# Reshaping a Minibinder for FlgN, One Mutation at a Time

The target is the flagellar protein FlgN, possibly one domain of it.

Target sequence: MAGLIQDLIQVLEEETLCYKNLLELSKEKTDILVAGDTVALQELTKTEQTMVAKTLRLEKKRDQVIDDIALVLNEDKNSLTISKLLERLKNEEERERLKAVQSEIKNVLEDLKRLNEQNRLLLNQSIDMIDFTLNAIQSTRSFTTNDYSQGGQMQSTNGRSFFDARQ

Starting minibinder: HKPKTKKELEEEADEVLKQIAETIEAIEEGIAAANEEKDGIEKLIKQIKVIKLIVILSLLYVQFDKIPIQLLELVLN

The two are predicted to dock like this:
């Protein structure tokens, strides 16, 4: 049990650092989206991809530790929470460390969720503006091409009639 | 007292044909320039589509609240 709790605390601390990095990237993303800086967005998205891959690896590690804890406690994995684990821990150092990481990661995840919701709205608005621009360009291009081609054919016919009328 | 010879009429016809050829050439150059502008618009469309893909990829990563659902349940409850 004690080794498993230490493993849980360590993976949660590693996850907290990753989510803090993602939180900072989300703050930068808001500014980049407002500025319309697509080159910066592409570069930030590459860094974000690296961080997300790291969180997925840590999530697998945490899932395995939680499985082992649930087995030792003879409890359902899906019903385990940090608050329930705190009630069962007798070691004060482990309780304080687990409580500290719980509070830290909770705050980071709440802030990240809020910023991601805001950025999702900005990104959807950007997609709508891009789609509007593409449709406008496509409509103008199609209209211009058809009129120019038909006008050219009509003018060629008129030019031919003009040339013939000069006989 | 003869106003124009056959040679003079042929020279005038040749000049008119030359002007027609020059006008046709100018029209063809104008069409080529318009086609070059059309290729530039297609390049712009491709660039805008690439930008859309970058924005969509960024949007996929913003759906992070779906990825850490188990972590939220562990931490918040």
């Amino acid at each position: 049990m004690a080794g498993l709790i230490q493993d849980l605390i360590q993976v949660l601390e590693e996850e907290t650092l990753c989510y803090k990095n993602l939180l900072e990237l989300s703050k930068e993303k808001t500014d980049i989206l407002v500025a319309g800086d697509t080159v910066a967005l592409q570069e930030l998205t590459k860094t974000e991809q690296t961080m997300v891959a790291k969180t997925l690896r840590l999530e697998k590690k945490r899932d395995q530790v939680i499985d082992d804890i649930a087995l030792v406690l003879n409890e359902d994995k899906n019903s385990l929470t940090i608050s329930k684990l705190l009630e069962r821990l007798k070691n004060e150092e482990e309780r304080e460390r687990l409580k500290a990481v719980q509070s830290e990661i909770k705050n980071v995840l709440e802030d990240l969720k809020r910023l991601n919701e805001q950025n999702r709205l900005l990104l959807n608005q950007s997609i709508d503006m891009i789609d509007f621009t593409l449709n406008a360009i496509q409509s103008t291009r199609s209209f211009t091409t058809n009129d120019y081609s038909q006008g050219g054919q009509m003018q060629s016919t008129n030019g031919r009639s003009f040339f013939d009328a000069r006989q | 007292h003869k106003p124009k010879t056959k040679k003079e009429l042929e020279e005038e016809a040749d000049e008119v044909l030359k002007q027609i050829a020059e006008t046709i050439e100018a029209i063809e150059e104008g069409i080529a320039a318009a086609n070059e502008e059309k290729d530039g618009i297609e390049k712009l469309i491709k660039q805008i589509k690439v930008i859309k893909l970058i924005v969509i990829l960024s949007l996929l990563y913003v759906q992070f609240d779906k990825i850490p659902i188990q972590l939220l349940e562990l931490v918040l409850n």

All structures here are computed models, and every binding change was judged by a prediction model's score for the interface, not measured in the lab.

## F64N

We begin on the binder's second helix, at F64. In the starting model, this aromatic side chain packed against V52 of the target. The mutation put asparagine there, which is smaller and polar.

The predicted effect was negative. N64 made no steady contact with the target, so the packing on V52 was gone. A likely reason is that a small polar side chain cannot replace the greasy surface of phenylalanine beside a valine. The template kept F64.

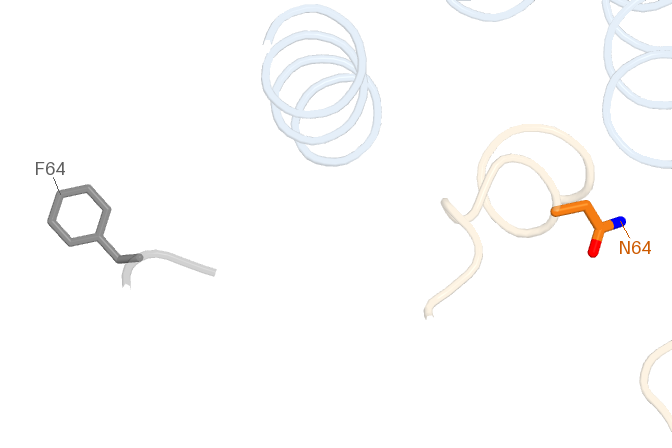
Close-up of F64N, with the old side chain in gray and the new one in orange (target residues are blue in these views), the old binder laid onto the new pose, and no target residue close enough to be drawn. Throughout, dashed lines are the polar contacts of just the one model drawn; a bond that most other predictions lack is treated as absent in the text.

## E42L

Next we moved toward the start of the same helix. The binder's E42 formed a salt bridge with R141 of the target, pairing a negative charge with a positive one. The mutation to leucine removed the charge and left a greasy side chain of moderate size.

By the score, the two designs were about level. L42 still packed on R141, now without a salt bridge. Perhaps that packing made up for the lost charge pair; at the least, the model did not seem to depend on the salt bridge. With no clear gain, the template stayed unchanged and E42 remained.

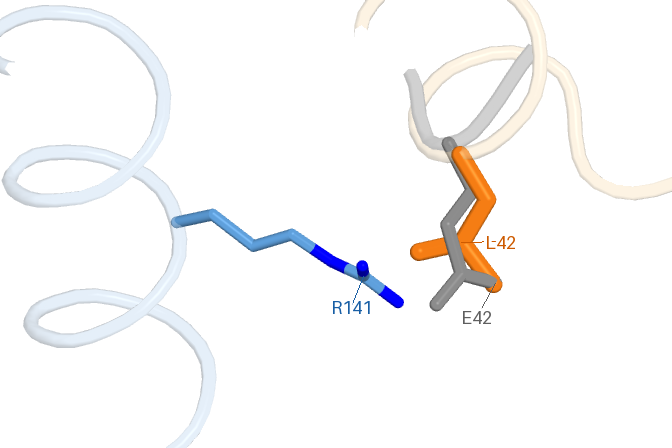
Close-up of E42L, with target residue R141 drawn.

## Y61D

Y61 had one of the broadest sets of contacts in the binder. Its large aromatic ring packed on four target residues: T45, E48, Q49 and V52. The mutation replaced it with aspartate, which is short and negatively charged.

This was predicted to diminish binding severely. The model no longer placed the binder with confidence, so there are no new contacts worth interpreting. The inference is that aspartate could not supply the lost aromatic surface, and its negative charge would also be unwelcome near target E48. Y61 stayed in the template.

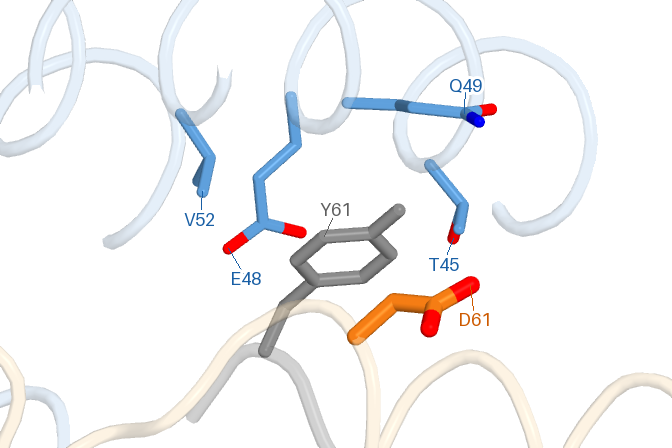
Close-up of Y61D, with the variant laid onto the earlier design's pose and target residues T45, E48, Q49 and V52 drawn.

## K52F

The binder's K52 did two jobs. It packed on target I130, and its positive charge formed a salt bridge with target D131. The mutation to phenylalanine offered a large aromatic surface but no charge.

A large predicted loss followed, and again the model gave no trustworthy placement for the binder. Phenylalanine might have been expected to suit I130, but it cannot pair with D131. That missing charge is a plausible reason for the drop, though without a reliable pose it remains an inference. The template went forward with K52.

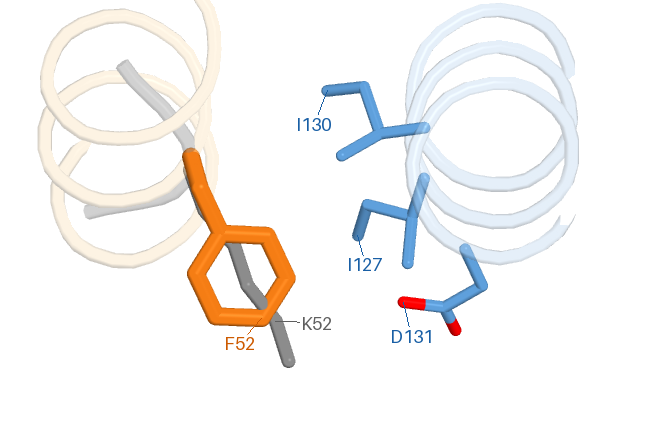
Close-up of K52F, with target residues I127, I130 and D131 drawn.

## V55N

V55 is a small greasy residue on the second helix, and it packed on L123 and I127 of the target. The mutation to asparagine kept the side chain modest in size but made it polar.

The variant was inferior by the score. Yet its contact list grew: N55 touched L123, I127 and I130, and formed a hydrogen bond to target S126. Elsewhere, binder I54 gained packing on T38, and binder Y61 gained a hydrogen bond to Q49. One reading is that placing a polar group among greasy target residues cost more than the new hydrogen bond returned. V55 was retained.

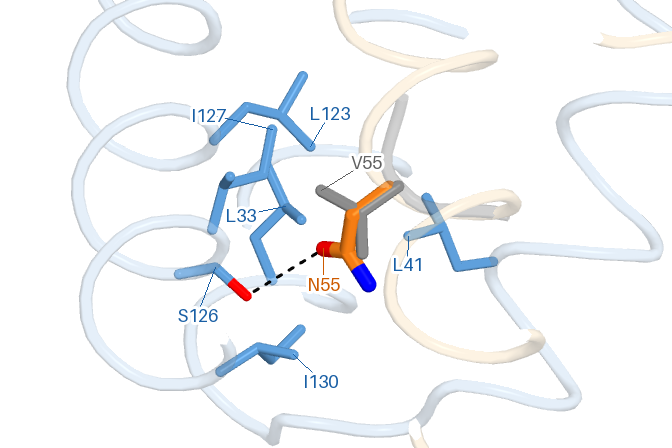
Close-up of V55N, with target residues L33, L41, L123, S126, I127 and I130 drawn.

## A33S

Now to the first helix, and a residue with no steady contact with the target. A33 became serine, a change that adds one small polar hydroxyl group.

The predicted effect was positive, and large. S33 did not touch the target either; the differences appeared elsewhere. Binder I69 gained packing on target L109, L112 and K113. In exchange, L57 lost T45, V62 lost R120 and L71 lost Y19. The contacts do not explain how a serine away from the interface would produce so large a gain. The mutation was accepted, and the template now carried S33.

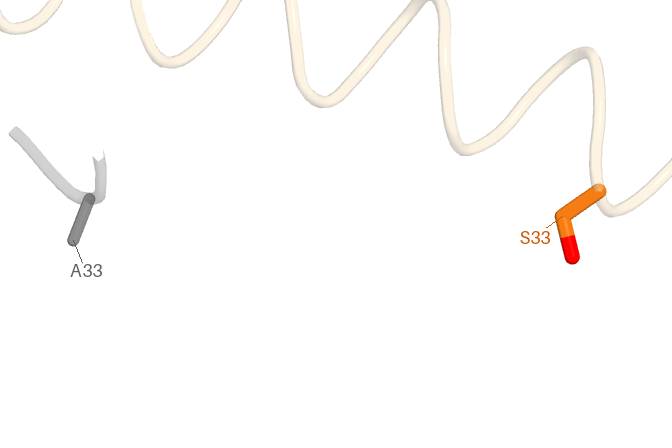
Close-up of A33S, with the old binder laid onto the new pose and no target residue close enough to be drawn.

## V75D

We turn to the far end of the second helix. In the new template, V75 packed on target R62 and I82, and its backbone hydrogen-bonded with the backbone of I82. The mutation put a negatively charged aspartate in its place.

The modelled interaction got much weaker, and the pose shifted. D75 formed a hydrogen bond to target S83, but the contacts with R62 and I82 were lost. So was a salt bridge between binder K6 and target D63. A charged side chain probably suits the neighborhood of I82 poorly, although the wider shift makes it hard to assign the whole loss to that one spot. V75 stayed.

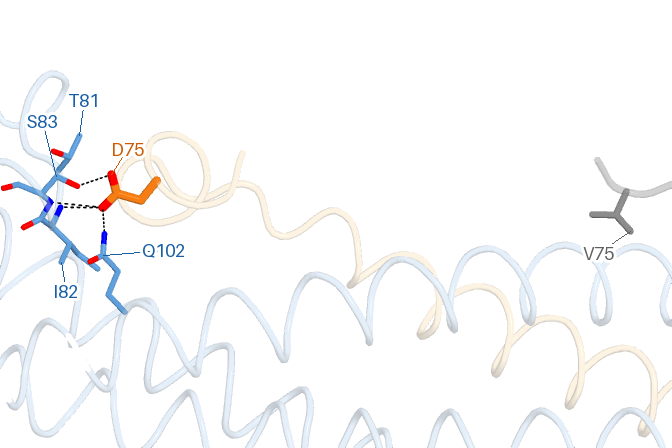
Close-up of V75D, with the old binder laid onto the new pose and target residues T81, I82, S83 and Q102 drawn.

## D39K

D39 sits in the loop between the binder's helices, where it made only marginal contact with target R141. The mutation to lysine reversed its charge from negative to positive.

Lysine here was far inferior by the score. K39 had no steady contact with the target, and the pose shifted. V62 gained packing on K29 and R120, but the salt bridge from K6 to D63 disappeared, as did the packing of I69 on L109. Swapping an opposite charge for a like one near R141 may have contributed, but so slight a contact does not account for a loss of this size. The template kept D39.

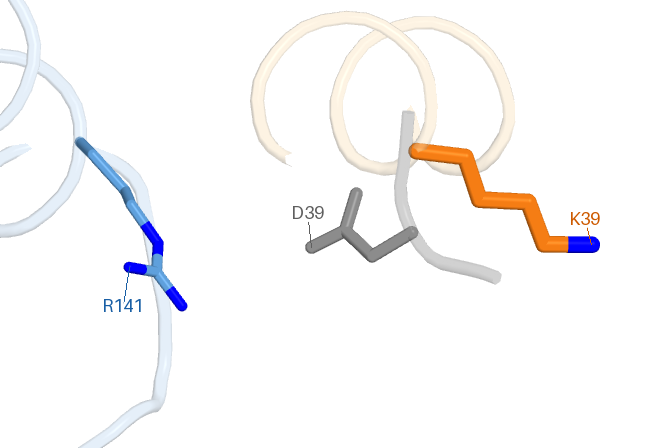
Close-up of D39K, with target residue R141 drawn.

## V75F

Back to position 75, this time keeping the greasy character but adding bulk. V75 still packed on R62 and I82 in the template, with its backbone bonded to that of I82. The mutation brought in phenylalanine.

Did more surface help? The prediction said no: this was another large loss. F75 actually packed on more of the target, namely L8, I66, L80, T81, I82 and L85, and the backbone bond with I82 survived. But the pose shifted, and two polar contacts vanished: K6 with D63, and S58 with K29. The ring may simply have been too large to fit without disturbing the rest. V75 remained.

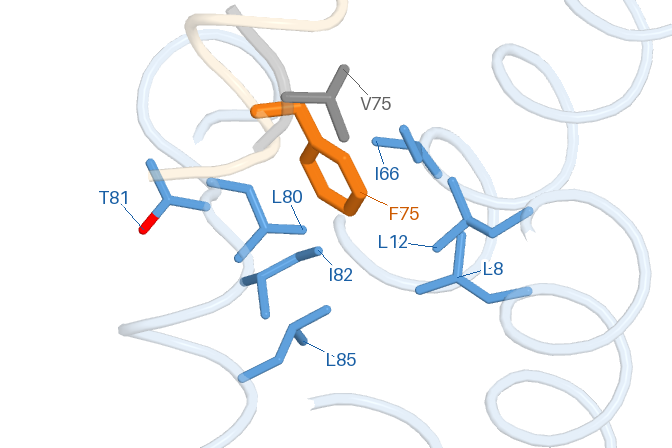
Close-up of V75F, with target residues L8, L12, I66, L80, T81, I82 and L85 drawn.

## E42K

Position 42 returned as well. E42 again formed its salt bridge with target R141, and this mutation replaced it with lysine, putting a positive charge near another positive charge.

On charge alone, one might predict trouble. Instead there was a predicted gain, clear but smaller than the one from A33S. K42 sat near R141 as a like charge. Elsewhere, L57 regained packing on T45, and the backbone of S58 gained a hydrogen bond to K29. Binder D65 no longer sat near target E48, another like-charged pair, while L72 lost E15. The local contact does not explain the improvement; the changes elsewhere may. K42 joined S33 in the template.

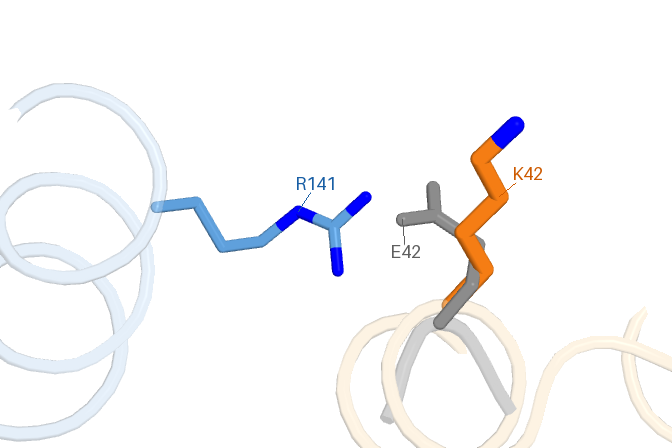
Close-up of E42K, with target residue R141 drawn.

## I54V

I54, on the second helix, packed on target L41 and Q42. The mutation to valine trimmed the side chain by one carbon and kept it greasy.

The score barely registered the change. V54 packed on the same two residues, and K42 now packed on R141. Valine apparently kept enough greasy surface to do the same work. With nothing to choose between them, the template retained I54.

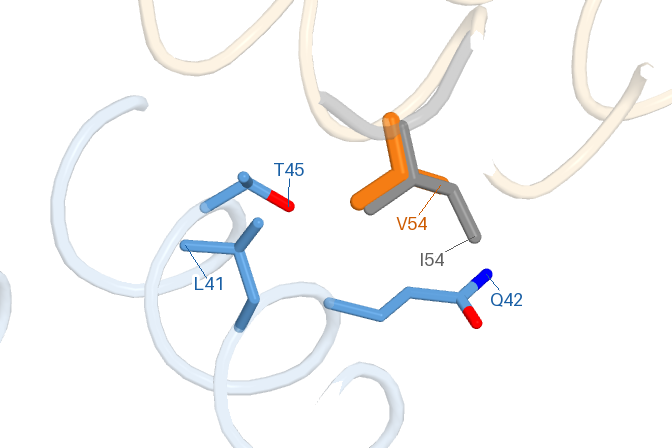
Close-up of I54V, with target residues L41, Q42 and T45 drawn.

## V75L

A third variant at position 75. In the current template, V75 was listed only with its backbone hydrogen bond to the backbone of I82. Leucine is one carbon larger than valine and equally greasy.

Binding was predicted to be essentially unchanged. L75 kept the backbone bond and packed on R62, I66, T81 and I82. The backbone of L76 gained a hydrogen bond to K106, while L71 lost E59. Leucine seems to be tolerated here because it is greasy without the bulk of phenylalanine, but its extra packing brought no clear benefit. V75 stayed in place.

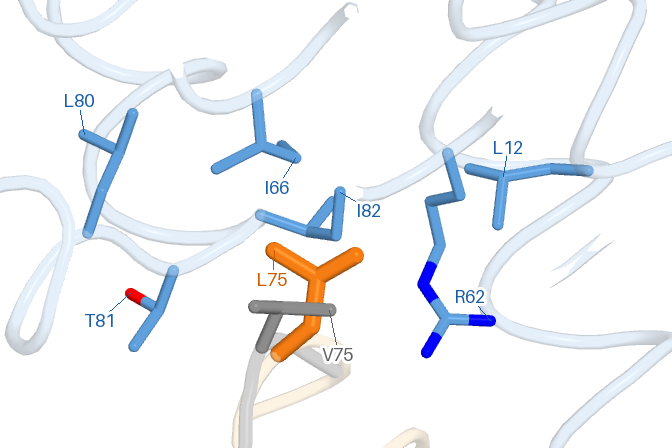
Close-up of V75L, with target residues L12, R62, I66, L80, T81 and I82 drawn.

## K52A

K52 still packed on I130 and held its salt bridge with D131. This time the mutation was to alanine, which removed both the charge and most of the side chain.

The predicted loss was large, and the binder's placement was once more unreliable. Alanine and phenylalanine differ greatly in size, yet both failed by the score at this position. What they share is the lack of a positive charge to pair with D131, which makes that charge the likeliest common reason. K52 was kept.

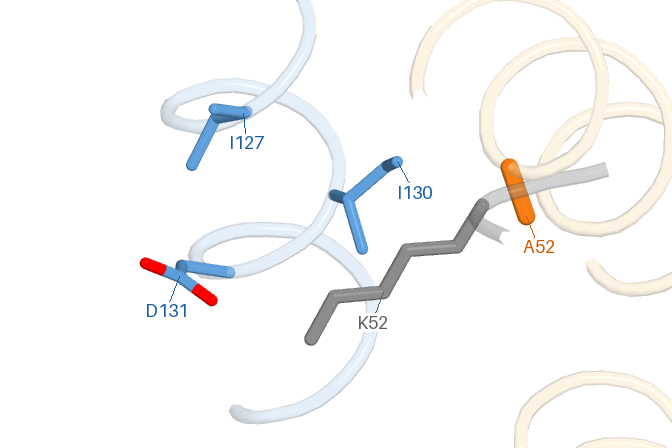
Close-up of K52A, with target residues I127, I130 and D131 drawn.

## L76F

L76, near the binder's end, packed on target Q102, I105 and K106, and its backbone hydrogen-bonded to Q102. The mutation exchanged leucine for the larger, aromatic phenylalanine.

It was predicted to diminish binding strongly. The pose shifted, and F76 packed on K106, L109 and E110, losing Q102 and I105 along with the backbone bond. P68 also lost its packing on T55. The added bulk probably did not fit the site that leucine had occupied. The template held on to L76.

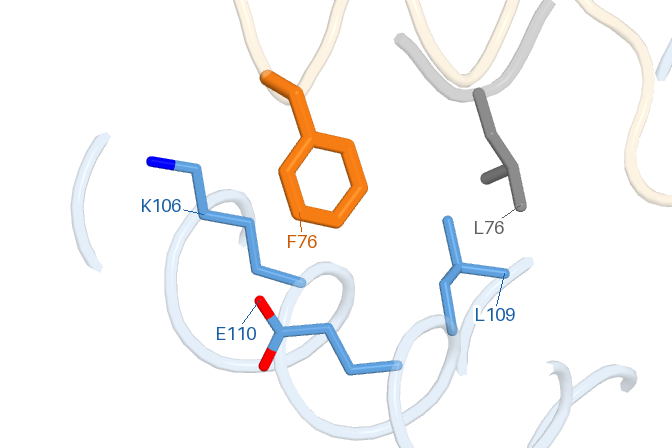
Close-up of L76F, with the old binder laid onto the new pose and target residues K106, L109 and E110 drawn.

## E36D

E36, on the first helix, had no steady contact with the target. Aspartate keeps the negative charge on a side chain one carbon shorter.

The result was a near tie. D36 did not touch the target either, although V75 gained packing on I66 and I82. A small change that preserves charge, away from the interface, might well matter little. The template therefore remained the starting design plus A33S and E42K, the overall best by the score and far ahead of the start.

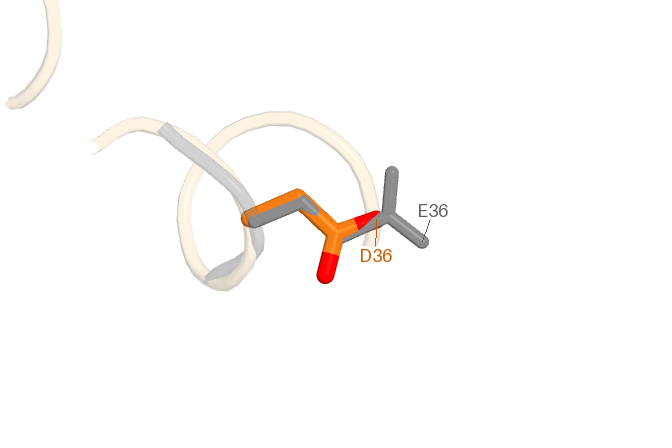
Close-up of E36D, with no target residue close enough to be drawn.

Best design: HKPKTKKELEEEADEVLKQIAETIEAIEEGIASANEEKDGIKKLIKQIKVIKLIVILSLLYVQFDKIPIQLLELVLN

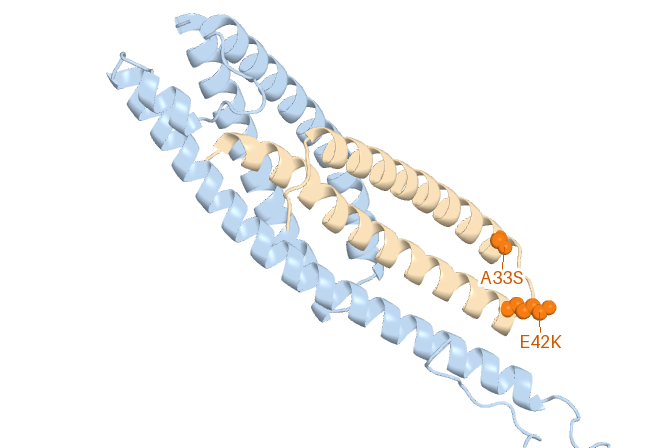
The whole final complex, with the target in pale blue, the binder in pale orange, and the side chains that differ from the start as orange spheres.

## What this target wants from a binder

The predictions favor a second helix that is mostly greasy, with a positive charge in the right place. That charge is K52, beside target I130 and D131; losing it was costly with both a large and a small replacement. Y61 offers broad aromatic packing on T45, E48, Q49 and V52, and F64 adds to it at V52. Aspartate at the first and asparagine at the second were both unfavorable.

At V55, facing L123 and I127, the predictions favor a greasy side chain over asparagine, even when asparagine finds a hydrogen bond. Position 54 accepts isoleucine or valine against L41 and Q42. Near I82, position 75 accepts valine or leucine, but not aspartate or phenylalanine. Leucine is also preferred to phenylalanine at position 76, near Q102, I105 and K106. More contacts did not guarantee a better score.

Near R141, simple charge matching is a poor guide. Leucine at position 42 tied with glutamate, and lysine did better in the later template, yet lysine at position 39 was strongly unfavorable. Finally, A33S gave a large predicted gain without touching the target, for reasons the contacts leave open. Residues away from the interface deserve testing too, with modest expectations: E36D changed almost nothing.